Student: The target is a nuclear transport factor 2 family protein from Streptomyces: MIIADTEEARRDAGLVLEFFGTVLSGEKDTGAVPRFLAEDFVDHDADGPRQAGGRQQAGRPVGGPAAGVRPLQVIAAAGHVVVRFLLECPGAPSVPFSDTYRLADGRITEHWHVVGSTG

The starting design is a 68-residue minibinder: MTKEERREMLRGMIAIVEEYKRRKALIPPGDKEEIERLRQEYLRIARDFLSSFPEGGFYYRMVMILTS

Where do they meet?

Tutor: Binder helix 1 lies along target T30, V33, P34, E39 and D40. Helix 2 touches target P49, and helix 3 covers a largely hydrophobic patch including target F19, L24, L37 and F41. All structures and binding outcomes here are computed, not measured.

Student: Is V17Y with Q40H likely to strengthen binding?

Tutor: No, it is predicted to weaken it greatly, leaving no reliable pose. Binder V17 rests on target T30, where tyrosine may be too bulky, while binder Q40 has no steady contact. Neither mutation can be blamed separately.

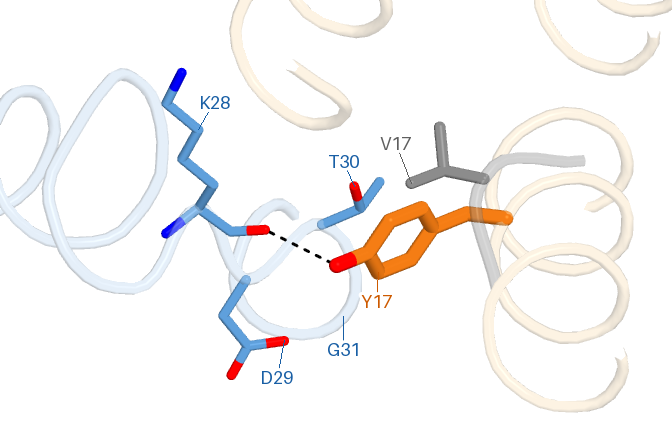
V17Y near target K28 and T30, with the old side chain gray, the new one orange and target residues blue. Only one of the repeated predictions is pictured each time, with dashes for its possible hydrogen bonds; some don't hold up in repeat predictions, and the text doesn't count them.

Student: What is your verdict on L43F with L66K: a help, a hindrance, or neither?

Tutor: A major predicted hindrance, with no convincing placement. Binder L66 sits against target V23 and K28, so lysine could sacrifice hydrophobic packing and bring like charges together. Binder L43 lacks steady target contacts, but its mutation may contribute too.

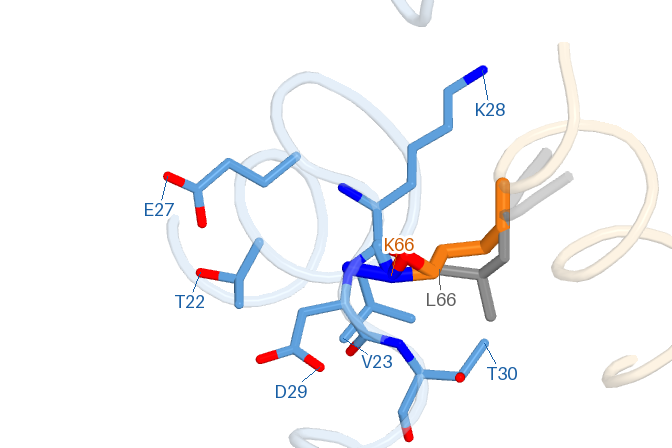
L66K beside target V23, E27 and K28.

Student: Does R61P compromise binding relative to the best design so far?

Tutor: Yes, severely, in the prediction. Binder R61 leans on target F97, whereas the variant has no dependable pose. Proline lacks a backbone amide hydrogen and may distort helix 3.

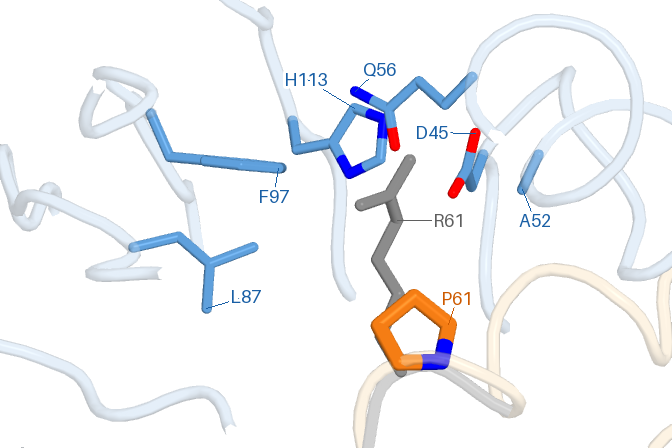
R61P laid onto the earlier pose, near target D45 and F97.

Student: Does R47E with G56L cost us anything?

Tutor: Yes, much of the predicted binding is lost, and placement becomes uncertain. Binder R47 has no steady partner, and loop residue G56 only grazes target P49, so contacts explain little. Charge reversal or lost loop flexibility could be responsible.

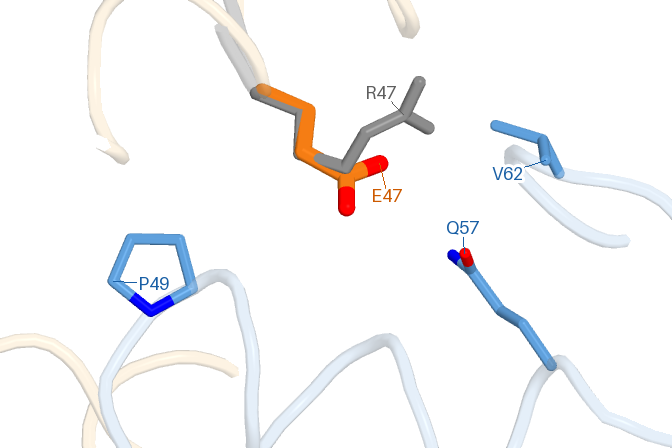
R47E laid onto the earlier pose, near target P49, Q57 and V62.

Student: Is F58E likely to strengthen binding?

Tutor: No, modelled binding is far weaker, without a credible pose. Binder F58 nestles among target F19, L37, F41, Y101 and H111. Burying a carboxylate in that largely aromatic pocket, beside target D43, is probably costly.

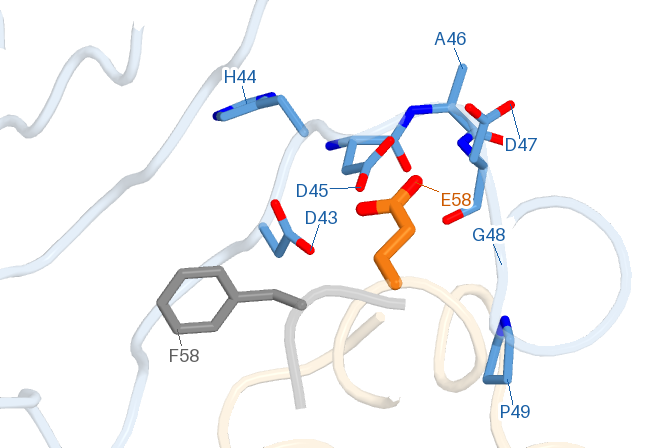
F58E laid onto the earlier pose, near target D43, D45 and D47.

Student: Is L66F a help, a hindrance, or neither?

Tutor: A predicted hindrance. The ring keeps target V23 and K28 and adds T30 and V33. However, binder I14 and K21 lose contacts with target T30, and binder M62 leaves target F19. Despite gains elsewhere, the bulk seems to displace its neighbours.

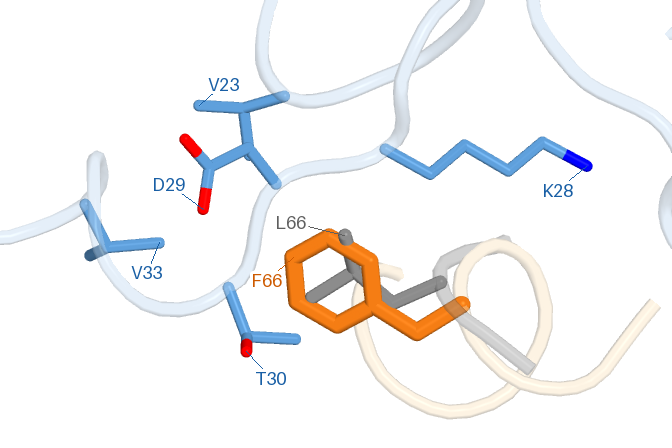
L66F among target V23, K28, T30 and V33.

Student: Does F58K compromise binding?

Tutor: Yes, the computed loss is large, and no clear pose replaces the ring's packing. With both charges faring badly, the pocket around target F19 and F41 appears to need a nonpolar occupant.

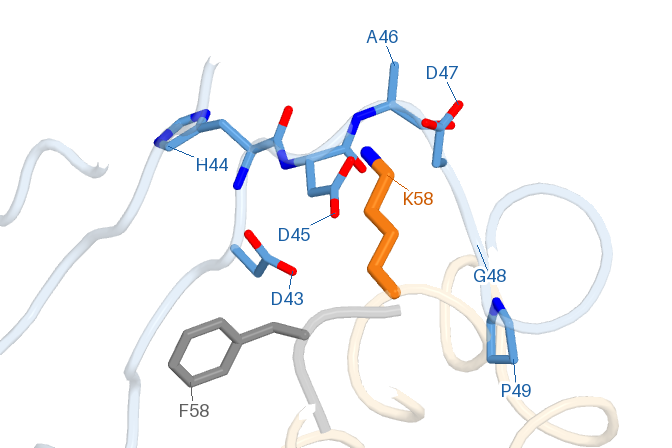
F58K laid onto the earlier pose, near target D43, D45 and D47.

Student: Does I65E cost us anything?

Tutor: No, predicted binding roughly holds. Glutamate keeps isoleucine's contact with target L24 and backbone hydrogen bond to K28. It loses target L87 but forms a salt bridge with target R60, which may compensate. The start remains the best design so far.

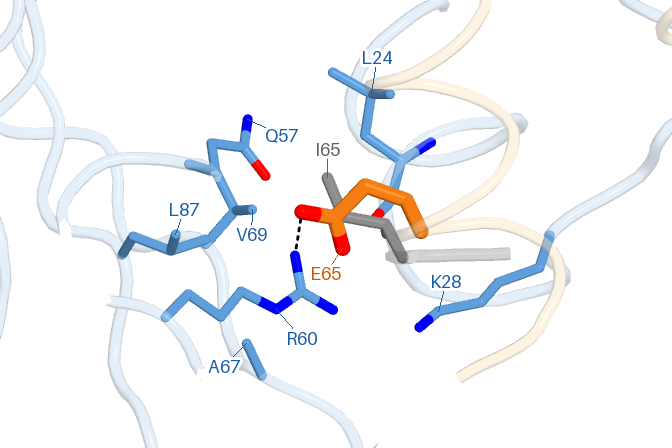
I65E near target L24, K28, R60 and L87.

Student: Is K3Y likely to strengthen binding?

Tutor: Yes, that is the prediction, and it carries forward. Lysine on helix 1 touches target D40; tyrosine keeps that contact while packing against and hydrogen bonding to target E39, plausibly exploiting both ring and hydroxyl. The salt bridge to E39 passes from binder R7 to R11.

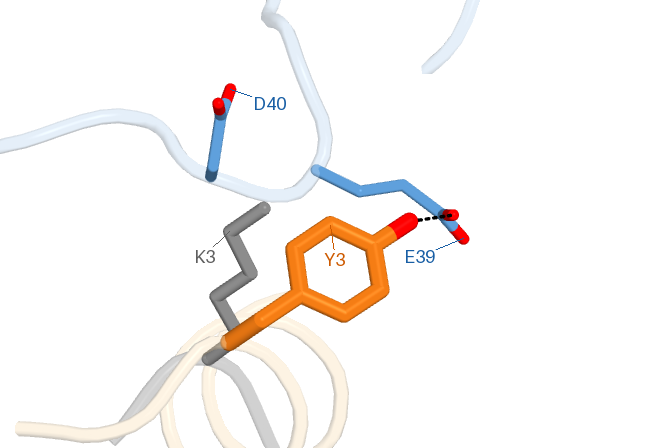
K3Y beside target E39 and D40.

Student: What is your verdict on adding G57R?

Tutor: A large predicted hindrance, with no trustworthy pose. Binder G57, at the start of helix 3, just brushes target D43 and D47 through P49. Arginine might suit those acids, but there is probably no room.

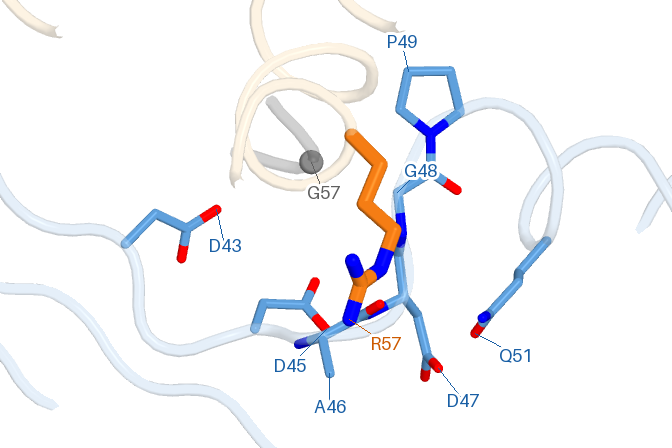
G57R laid onto the earlier pose, near target D43, D47 and P49.

Student: Does Y59L compromise binding?

Tutor: No, it is a predicted improvement and joins K3Y. Tyrosine packs against target L37 and F41, which leucine only skims, while binder L10 shifts from target E39 to L37 and binder S68 loses contacts. The smaller side chain may let the helices settle better, though the contacts alone don't explain the gain.

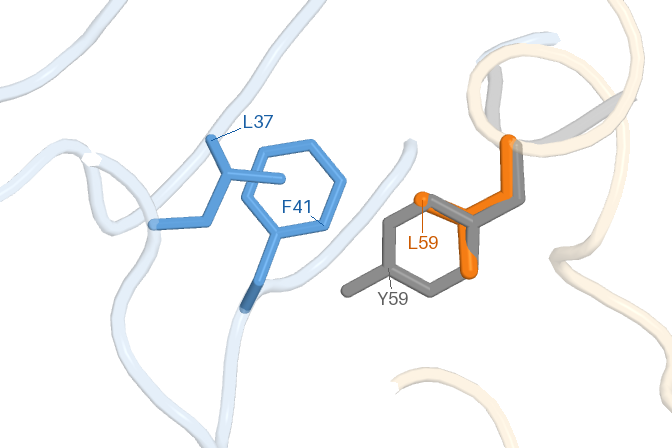
Y59L beside target L37 and F41.

Student: Does I65S cost us anything?

Tutor: Yes, a great deal of modelled binding. Serine retains target L24 and the backbone bond to K28, but loses packing against target K28, A66 through G68, and L87. Since glutamate is tolerated in an earlier round, reach may matter more than hydrophobicity alone.

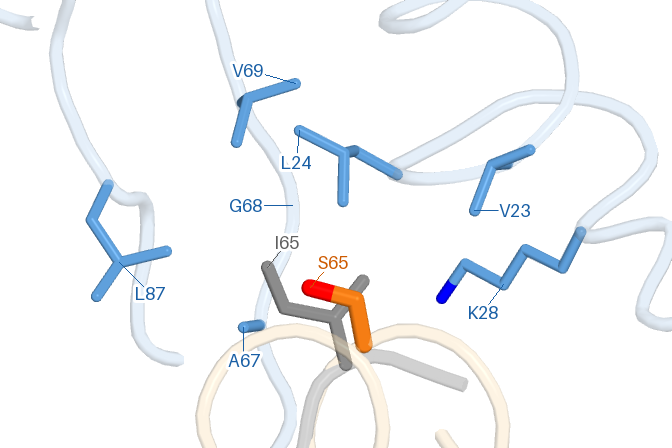
I65S near target L24, K28, A67 and L87.

Student: Is R39K with S52Q likely to strengthen binding?

Tutor: No, it is predicted to be about neutral, so the pair is not kept. The shorter lysine loses arginine's hydrogen bond to the target G64 backbone. Binder position 52 goes from grazing target R50 to making a backbone hydrogen bond with it. These effects may cancel.

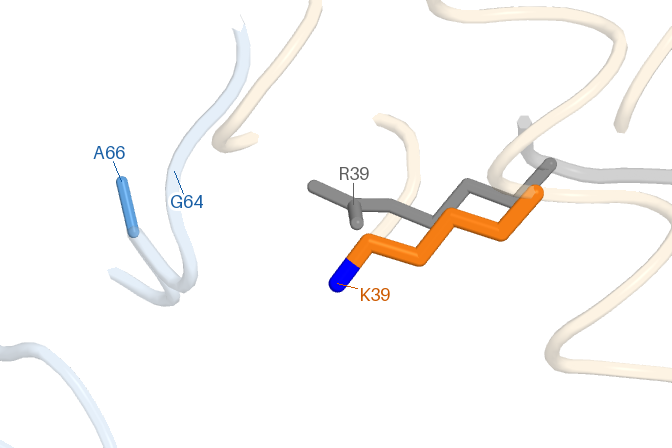
R39K near target G64 and A66.

Student: Is K21S a help, a hindrance, or neither?

Tutor: A serious hindrance, by prediction. Binder K21 hydrogen bonds to target T30 and the K28 backbone. Serine makes no lasting contact, presumably being too short to span the gap.

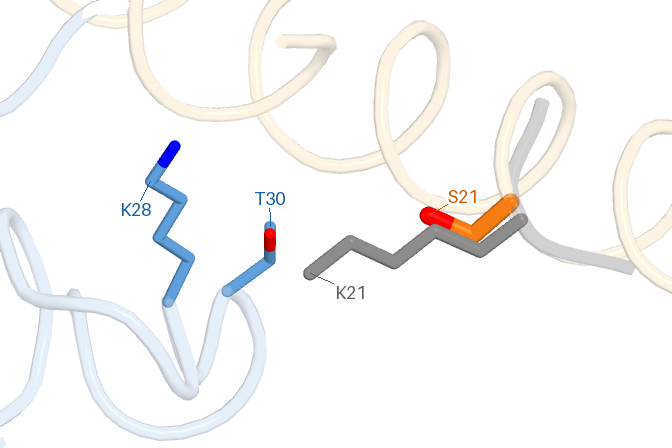
K21S opposite target K28 and T30.

Student: Does L66F compromise binding with K3Y and Y59L in place?

Tutor: Yes, and the predicted loss is now large. Leucine fits against target V23, K28 and T30, while phenylalanine yields no reliable pose. Both rounds with this mutation suggest limited space.

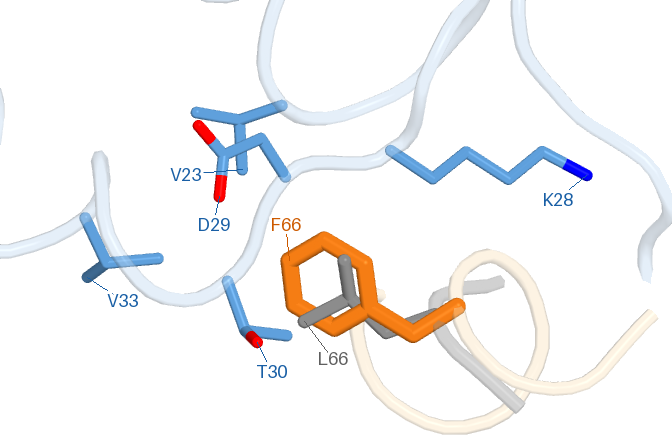
L66F near target V23, K28, T30 and V33.

Student: Does S52Q with E55N cost us anything?

Tutor: No, it gains predicted binding, and both are kept. Binder Q52 again bonds through its backbone to target R50. Binder N55 preserves glutamate's hydrogen bond to the target D43 backbone, adding packing against target H44, D45 and A46 and a backbone bond to Q51. Removing negative charge beside this acidic loop may help, but E55N is never tested alone.

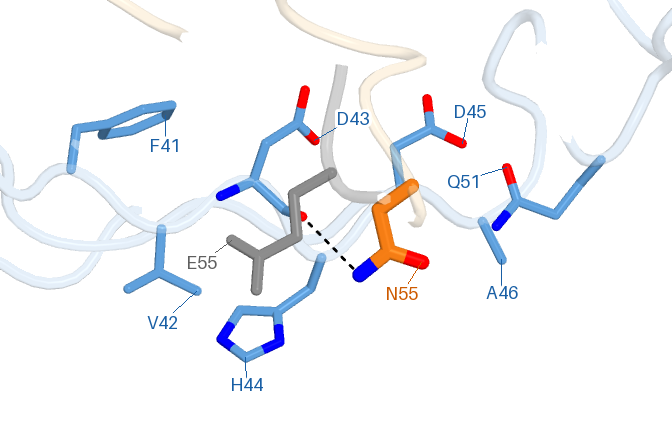
E55N beside target D43, H44, D45, A46 and Q51.

Student: Which design is best overall?

Tutor: The one carrying K3Y, S52Q, E55N and Y59L, predicted to bind far better than the start, with a confidently modelled interface: MTYEERREMLRGMIAIVEEYKRRKALIPPGDKEEIERLRQEYLRIARDFLSQFPNGGFLYRMVMILTS

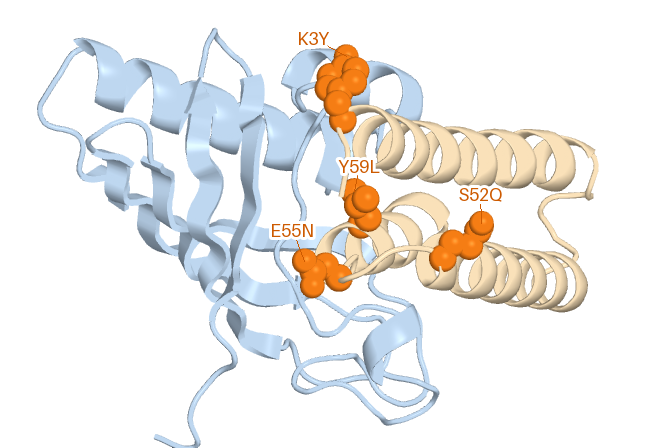
The whole final complex, target pale blue and binder pale orange, with side chains that differ from the start as orange spheres.

Student: What does this target want from a binder?

Tutor: The predictions favor a nonpolar core on helix 3: phenylalanine at 58 for the aromatic pocket, leucine rather than a ring at 59 and 66, and a side chain with reach, such as isoleucine, at 65.

Around that core, they favor tyrosine at binder position 3 for target E39, lysine at 21 for target K28 and T30, and arginine at 61 against target F97. The neutral amides at binder 52 and 55 do well together along the target loop from D43 to Q51.

On the binder, they argue against charge at 58, arginine in place of glycine at 57, proline at 61, and shortening 21 or 65 to serine.